Editing a minibinder against a Phytoplasma enzyme

The target is citrate lyase holo-[acyl-carrier protein] synthase from Phytoplasma.

Target sequence: MLNYYQKGLLTINLNIPGIIKLKPLYFEFFNLFMKNIIIPFLQTKKICLGCNDFRILFDKAGFYVNIILITAEITKLIEIKKNFLILEKTHICFRLVDLDIINLKHENISRNLFYPPNSRLCFICSKEAKVCALNKAHNLRELLTFIDDIMINFICSNKKI

Starting binder sequence: MKIDFEKLSKIPFELFKMFIKFYVNFFEEFLKSGNYSVLENFEEGYSQLKAVFKNKKDELSEDEQKEVQKLLDKLEKLLNEYKKQ

This is the structural model for those sequences.
Amino acid sequence: MLNYYQKGLLTINLNIPGIIKLKPLYFEFFNLFMKNIIIPFLQTKKICLGCNDFRILFDKAGFYVNIILITAEITKLIEIKKNFLILEKTHICFRLVDLDIINLKHENISRNLFYPPNSRLCFICSKEAKVCALNKAHNLRELLTFIDDIMINFICSNKKI
Amino acid sequence: MKIDFEKLSKIPFELFKMFIKFYVNFFEEFLKSGNYSVLENFEEGYSQLKAVFKNKKDELSEDEQKEVQKLLDKLEKLLNEYKKQ
């Protein structure tokens, strides 16, 4: 029944404001995030990873990873995205990472497909990021300092596990 | 595995080193999880990383070259070990 499998593309990238998208702290954080969170999570969901399912890329937007997900049903990809959105609300480190899933027809599984509607949260105050941007509630230096602190705390908690 | 040579060759050494370290660690984690289907992609990436390193060598100190060579040697050892399985 191999002909019934669905393919998805999981794109994982850091959501860092400003023009500096690459620095050693970001690589260390992302490595531990992949090792301790994403790879184990995919294993618990029994996602079949194909032979061309892993790429490490970077561009002007920063550094990111693409993973091909193979599953029996598209509903599994939707479930994975739903779980990521829940984790984003309950774990601050997930706010630093964009986790996008695209199916074989190149449709992005958007946060707006879920009820109630899910908006990206501000790193600092947990208000909607769009609302914080409109109000200019935080400057870039404040955001970058807060991001660095989140990454350092995560790394310290995960480095020897 | 496709690595963007042009972009990777243009970044500062500290980020280049951290990228290679990330690449080696990520490959090792996939192998520990039993996902051997990625071996061919990582072998391609290893060859591309060697090519970038060869082109950057003249820009690097002797100590920096040793750091990168150790990382590339680790990746080669992992590739050879798992290809014999």

All structures and binding outcomes here are computed predictions, not measurements.

1. Q: Binder Met1 lies against target Phe54, Arg55 and Ile56. What does changing methionine 1 to asparagine do to binding? A: Predicted binding becomes weaker, so the starting design stays. The variant cannot be placed reliably on the target. A short polar amide is probably a poor partner for the nonpolar groups that methionine covers.

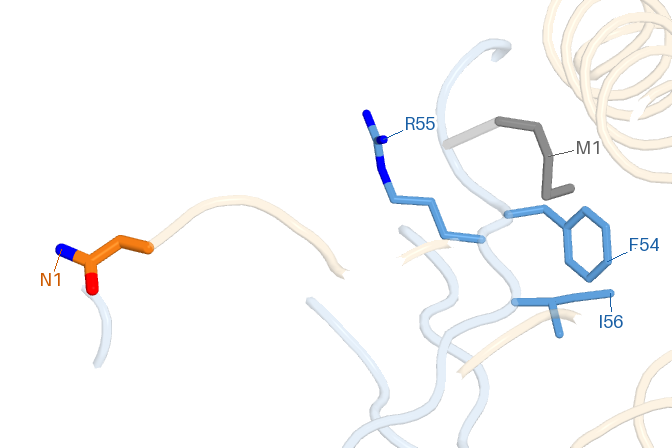
Methionine 1 to asparagine, overlaid on the earlier pose, with the old side chain gray, the new one orange and target Phe54, Arg55 and Ile56 blue. These views use one predicted model apiece and draw its polar contacts as dashes; the text follows the consensus of the predictions, so the two can differ.

2. Q: Phe22, in the binder's second helix, sits among target Phe30, Asn31, Ile56, Phe63 and Val65. Does changing phenylalanine 22 to tyrosine hurt binding? A: Yes, it is predicted to hurt, and the edit is dropped. No trustworthy bound arrangement emerges. Tyrosine adds only a hydroxyl, which may be costly to fit and bury in this largely hydrophobic pocket.

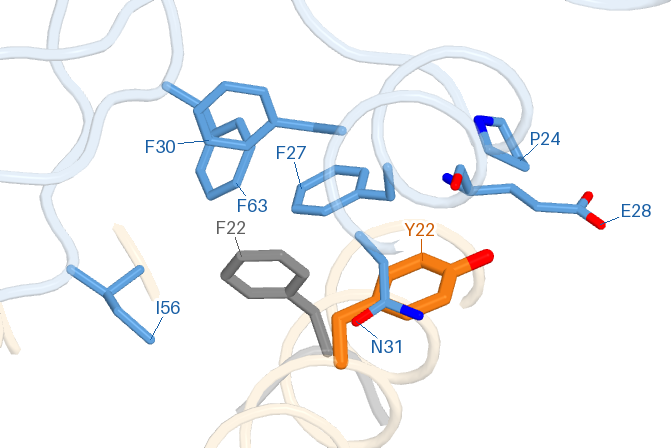
Phenylalanine 22 to tyrosine, overlaid on the earlier pose, near target Phe27, Phe30, Asn31, Ile56 and Phe63.

3. Q: Ile11, in a binder loop, rests on target Phe58. Could changing isoleucine 11 to methionine give a tighter hold? A: No, the modelled hold stays similar, and isoleucine remains. Methionine meets the same ring, suggesting that either hydrophobic side chain can cover it.

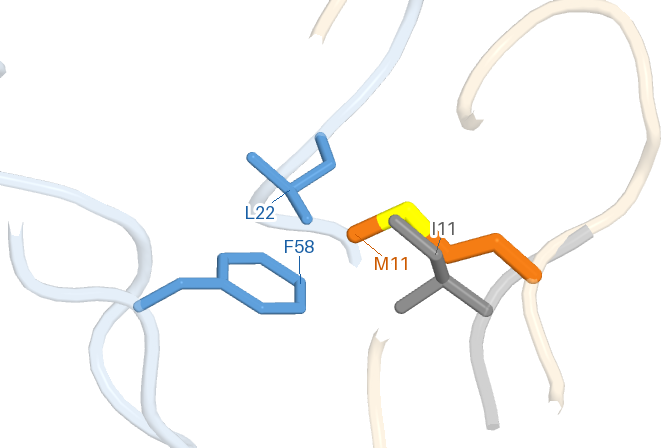
Isoleucine 11 to methionine, with target Leu22 and Phe58.

4. Q: Phe19, in the binder's second helix, touches target Phe27, Ile56 and Phe58. Does changing phenylalanine 19 to glutamate make a better or a worse binder? A: A worse one, by prediction, so it is set aside. Its position on the target becomes uncertain. The likely cause is that a carboxylate, which favors water, replaces a ring well suited to this oily patch.

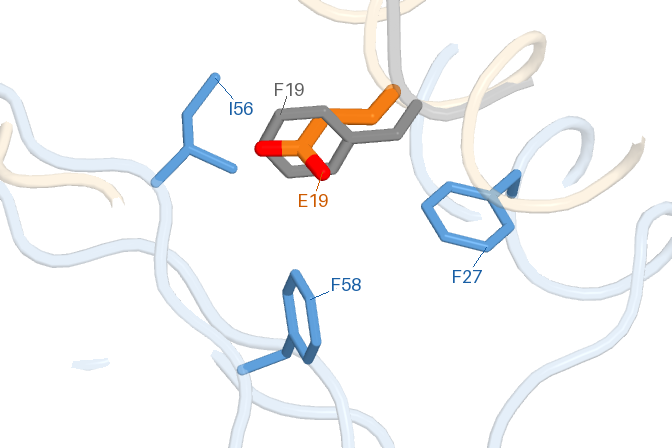
Phenylalanine 19 to glutamate, overlaid on the earlier pose, with target Phe27, Ile56 and Phe58.

5. Q: Binder Met1 contacts target Phe54, Arg55 and Ile56. Should changing methionine 1 to valine be avoided? A: Not necessarily; the computed effect is neutral, and methionine stays. Valine only grazes target Asp53 and Phe54. Since asparagine fares worse here, nonpolar character may matter more than extensive contact.

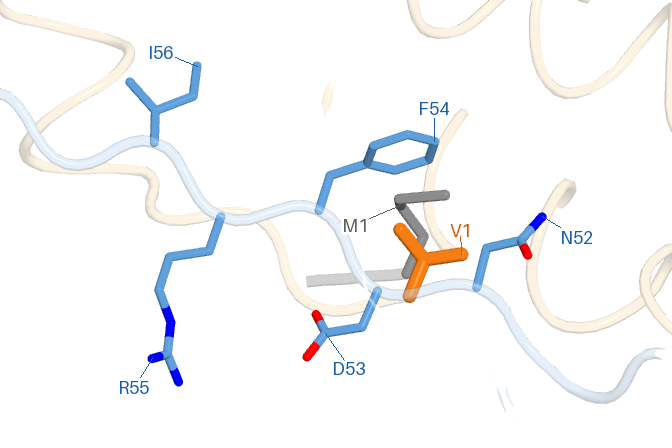
Methionine 1 to valine, beside the target strand from Asn52 to Ile56.

6. Q: Asn35, in the loop after the binder's second helix, touches target Leu49. Does changing asparagine 35 to tyrosine compromise recognition of the target? A: No, predicted recognition improves greatly, and this becomes the best design so far. Tyr35 hydrogen-bonds to the backbone of target Leu42, Gln43 and Ile47 and nestles against Leu42, Gln43 and Leu49. The long ring probably fills space while carrying its hydroxyl to backbone groups beyond asparagine's reach. Other contacts shift too: binder Phe27 gains target Phe54, for example, while binder Phe26 loses target Ile39.

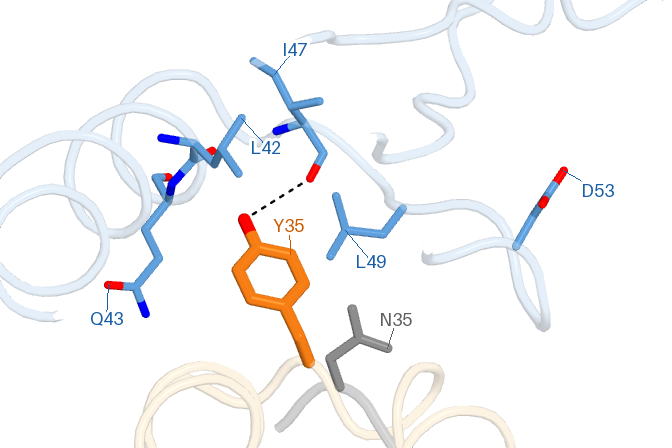
Asparagine 35 to tyrosine, with target Leu42, Gln43, Ile47 and Leu49.

7. Q: Met18, in the binder's second helix, leans on target Pro24 and Phe27. What consequence does changing methionine 18 to tyrosine have? A: Essentially none for predicted binding, so methionine is retained. Tyrosine keeps the same partners, although binder Ser33 loses contact with target Gln43, and binder Tyr35 its packing with target Leu42. The ring seems to offer little beyond what methionine supplies.

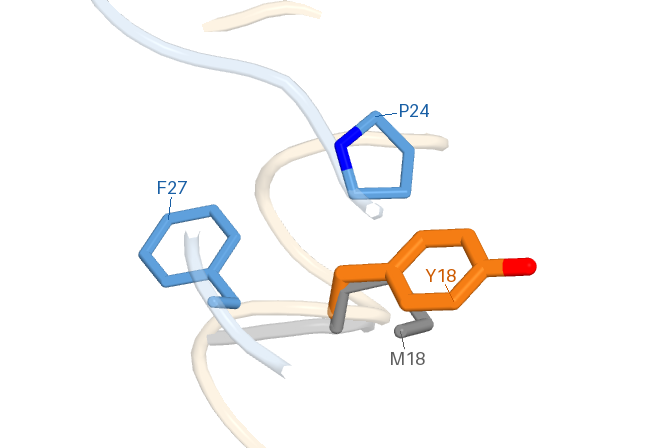
Methionine 18 to tyrosine, with target Pro24 and Phe27.

8. Q: Val38, in the binder's third helix, touches target Phe54. Does changing valine 38 to serine hurt binding? A: Yes, predicted binding suffers badly, and valine stays. Serine merely brushes target Asp53. Binder Phe42 picks up target Phe54, but binder Phe27 loses it, and binder Phe30 leaves target Met34. A small polar residue likely unsettles the hydrophobic cluster around target Phe54.

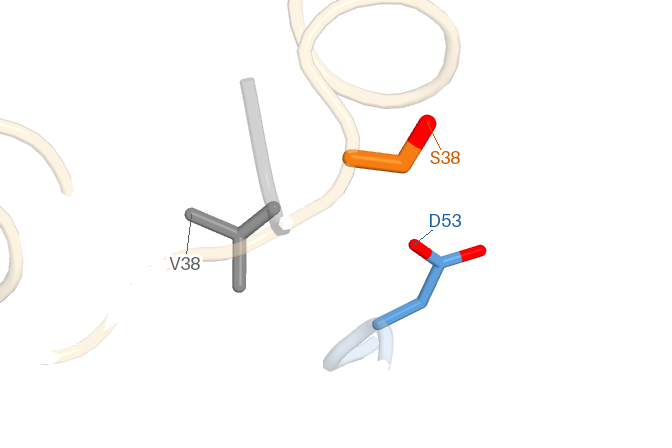
Valine 38 to serine, with the old binder overlaid on the new pose, near target Asp53.

9. Q: Asn41, in the binder's third helix, lies against target Asn52 and Phe54. Could changing asparagine 41 to threonine tighten the hold? A: No, the expected hold is about the same, and asparagine remains. Threonine keeps only the contact with target Phe54, so another compact, neutral side chain appears adequate in this design.

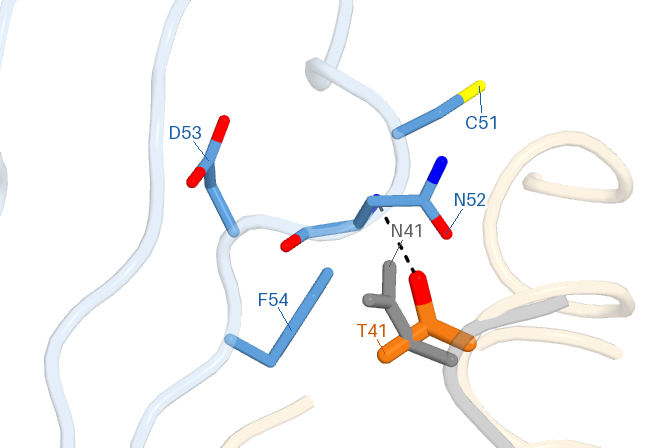
Asparagine 41 to threonine, with target Cys51, Asn52, Asp53 and Phe54.

10. Q: Phe26, in the binder's second helix, meets target Met34, Phe54, Ile56 and Val65. Is the binder better or worse after changing phenylalanine 26 to isoleucine? A: Neither; it is predicted to be comparable, and the edit is not kept. Isoleucine reaches only target Met34 and Phe54. Some neighboring contacts also disappear, but binder Phe22 gains target Val65 and binder Phe42 gains target Phe54, which may compensate.

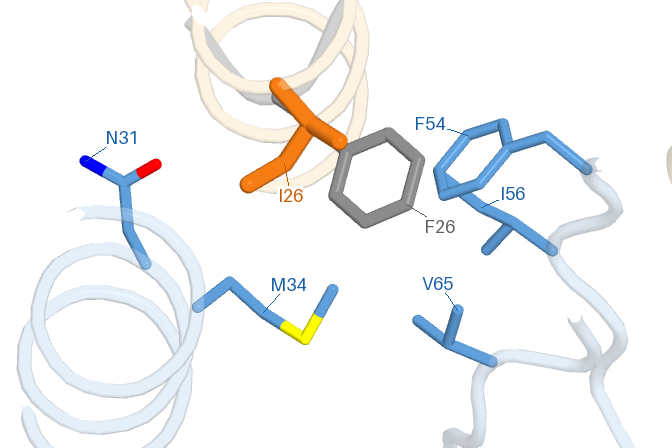
Phenylalanine 26 to isoleucine, with target Met34, Phe54, Ile56 and Val65.

11. Q: Ile3, in the binder's short strand, scarcely reaches target Ile56. Should changing isoleucine 3 to leucine be avoided? A: No, it boosts predicted binding and joins Tyr35 in the best design so far. Leucine settles against target Ile56. The side chains are isomers, so the benefit probably comes from shape: branching farther from the backbone may bring the bulk closer to the target.

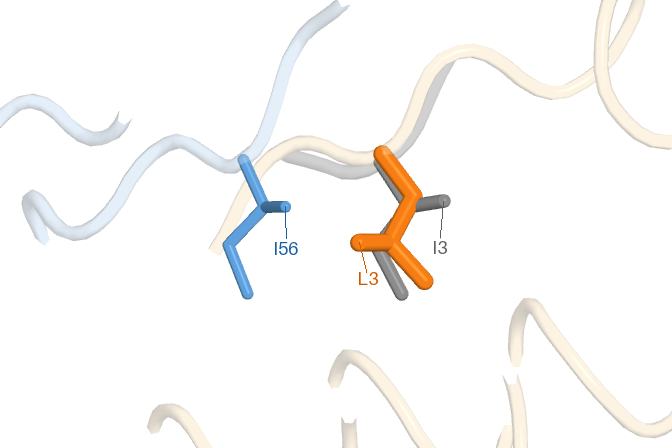
Isoleucine 3 to leucine, with target Ile56.

12. Q: Binder Tyr35 now touches target Gln43 and Leu49 and hydrogen-bonds to the backbone of target Leu42, Gln43 and Ile47. Does changing tyrosine 35 to asparagine compromise recognition? A: Yes, modelled recognition is severely compromised, so tyrosine stays. The variant has no dependable placement even with binder Leu3 present, supporting the idea that Tyr35 acts as an anchor.

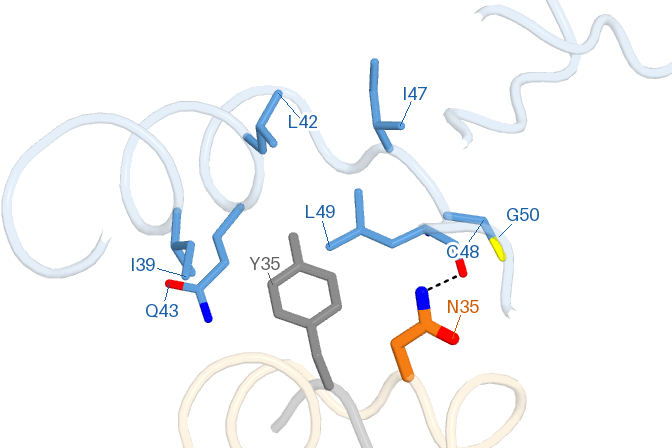
Tyrosine 35 to asparagine, with target Leu42, Gln43, Ile47 and Leu49.

13. Q: Binder Phe27, in the second helix, rests against target Phe54. How does changing phenylalanine 27 to arginine affect binding? A: Computed binding becomes much weaker, and the edit is discarded. Arginine hydrogen-bonds to target Asn52. Some contacts form elsewhere, but binder Lys2 and Lys7 lose hydrogen bonds to the backbone of target Phe54 and Phe58, respectively. The new bond apparently cannot repay the cost of replacing an aromatic contact with a charge.

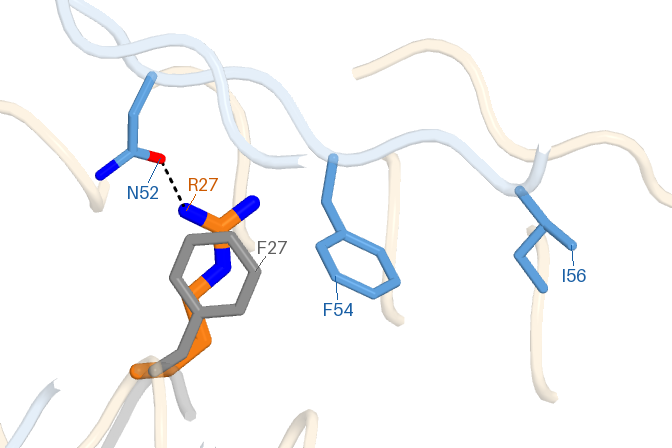
Phenylalanine 27 to arginine, with target Asn52, Phe54 and Ile56.

14. Q: Leu8, in the binder's first helix, contacts target Phe58. Does changing leucine 8 to proline hurt binding? A: Yes, a large loss is predicted, and leucine stays. Proline makes no lasting target contact, and neighboring binder Lys7 loses both its packing and its hydrogen bond with target Phe58. Proline lacks the backbone NH that helices use, so it may distort this segment as well as remove a hydrophobic contact.

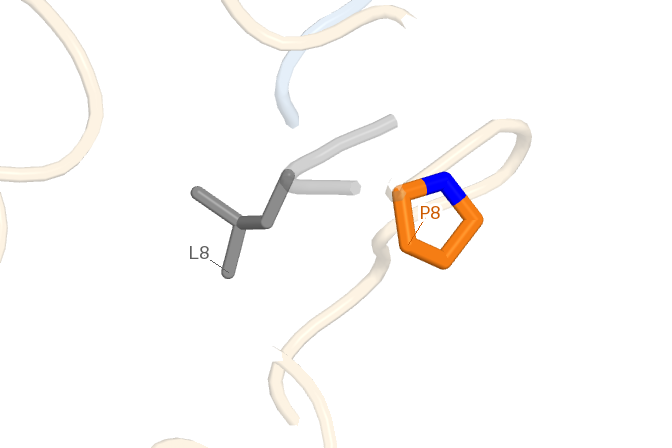
Leucine 8 to proline, with the old binder overlaid on the new pose and no target residue near enough to draw.

15. Q: Binder Asn41 now touches target Asn52 and Phe54 and hydrogen-bonds to the backbone of target Asp53 and Phe54. Could changing asparagine 41 to histidine give a tighter hold? A: No, the predicted hold is far looser, and asparagine is kept. Histidine touches target Cys51, Asn52 and Phe54, but its hydrogen bonding moves to the Cys51 backbone. The ring may be too bulky to sit against the strand as asparagine or threonine can.

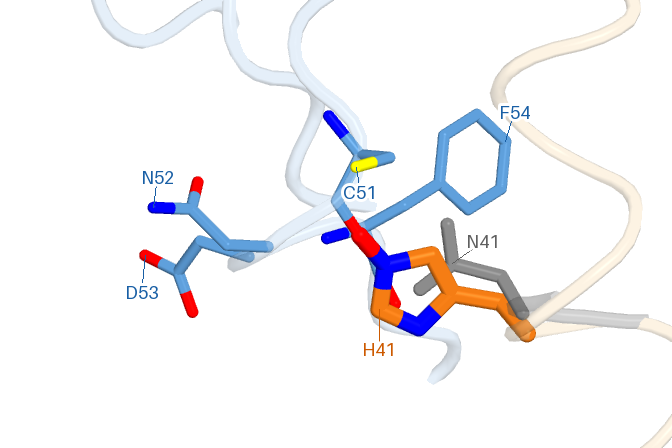
Asparagine 41 to histidine, with target Cys51, Asn52, Asp53 and Phe54.

16. Q: Lys2, in the binder's strand, pairs backbone to backbone with target Phe54 and Ile56 and lies against the similarly charged target Arg55. Does changing lysine 2 to tryptophan yield a better or a worse binder? A: A worse one in the prediction, so lysine remains. Tryptophan lies on target Asn52 and Asp53, the pairing disappears, and binder Met1 loses target Phe54 and Ile56. Losing the strand pairing likely outweighs any relief from charge repulsion.

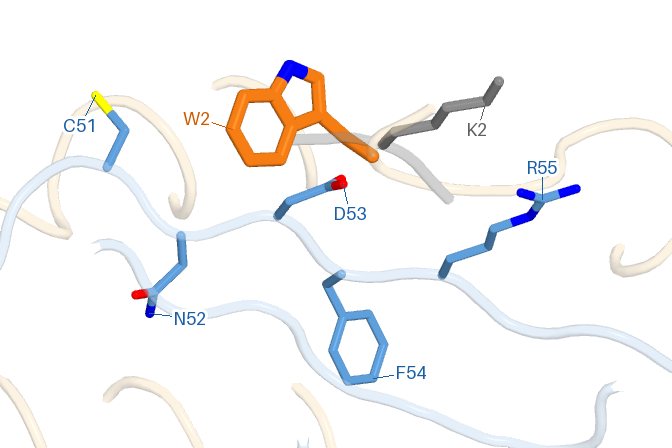
Lysine 2 to tryptophan, beside target Cys51 through Arg55.

17. Q: Binder Asn41 contacts target Asn52 and Phe54 and bonds to the target backbone at Asp53 and Phe54. Should changing asparagine 41 to glutamate be avoided? A: Yes, predicted binding drops sharply, and the edit is left out. Glutamate keeps the packing but loses the hydrogen bonds. Unlike asparagine or threonine, its charged side chain cannot donate such bonds, and it may also be repelled by target Asp53.

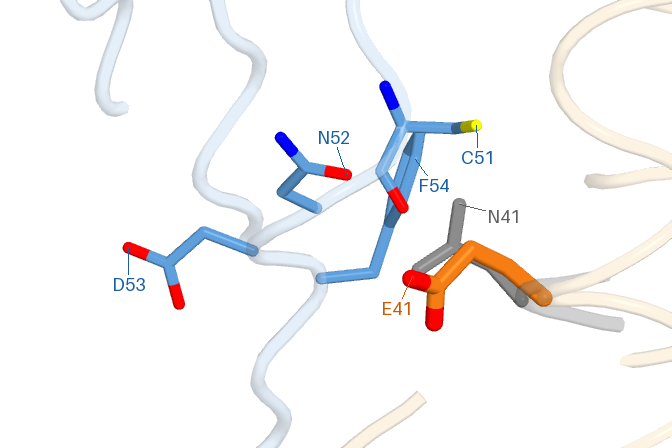
Asparagine 41 to glutamate, with target Cys51, Asn52, Asp53 and Phe54.

18. Q: Tyr23, in the binder's second helix, sits against target Ile56. Does changing tyrosine 23 to phenylalanine compromise recognition? A: No, computed recognition improves, making this the best design so far. Phenylalanine still touches target Ile56. Hydrogen bonds appear from binder Met1 to target Asp53 and from binder Ser37 to target Gly50 and Asn52, while binder Asn41 loses its packing with target Asn52. Removing the hydroxyl may ease burial of the ring, though the unchanged local contact does not itself explain the gain.

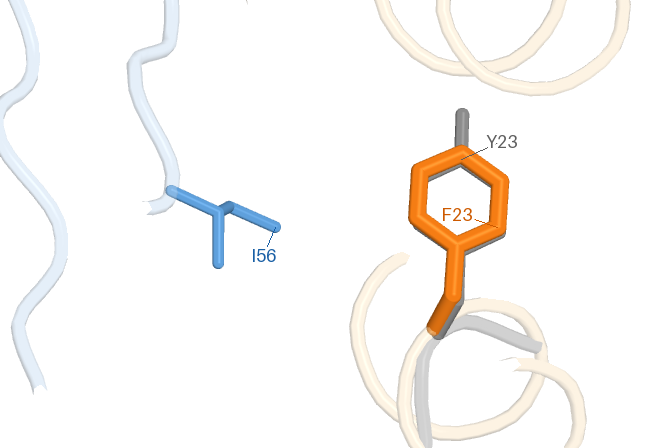
Tyrosine 23 to phenylalanine, with target Ile56.

The best design overall carries asparagine 35 to tyrosine, isoleucine 3 to leucine and tyrosine 23 to phenylalanine. It is predicted to bind far better than the starting design, with a confidently modelled interface.

Final binder sequence: MKLDFEKLSKIPFELFKMFIKFFVNFFEEFLKSGYYSVLENFEEGYSQLKAVFKNKKDELSEDEQKEVQKLLDKLEKLLNEYKKQ

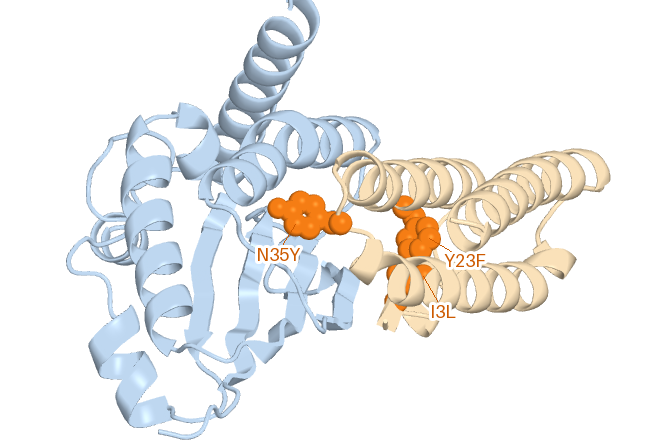
The whole final complex, with the target pale blue, the binder pale orange and side chains that differ from the start as orange spheres.

The predictions favor a binder that covers the target's strand residues Phe54, Ile56 and Phe58, and the neighboring helix, with hydrophobic side chains. On the binder, that means phenylalanine at 19, 22, 23 and 27, leucine at 3 and 8, and valine at 38. Positions 1, 11, 18 and 26 each tolerate the largely nonpolar alternative tried, without a clear gain.

Around this core, the predictions favor hydrogen bonds to the target's backbone. Binder Tyr35 brings the largest improvement, combining such bonds with ring packing. The binder's strand pairs with the target at Lys2, and position 41 suits a compact, neutral polar residue such as asparagine.

The binder edits to avoid, by these predictions, are polar or charged replacements at 1, 19, 27 and 38, a ring hydroxyl at 22 or 23, proline at 8, tryptophan at 2, histidine or glutamate at 41, and a return to asparagine at 35.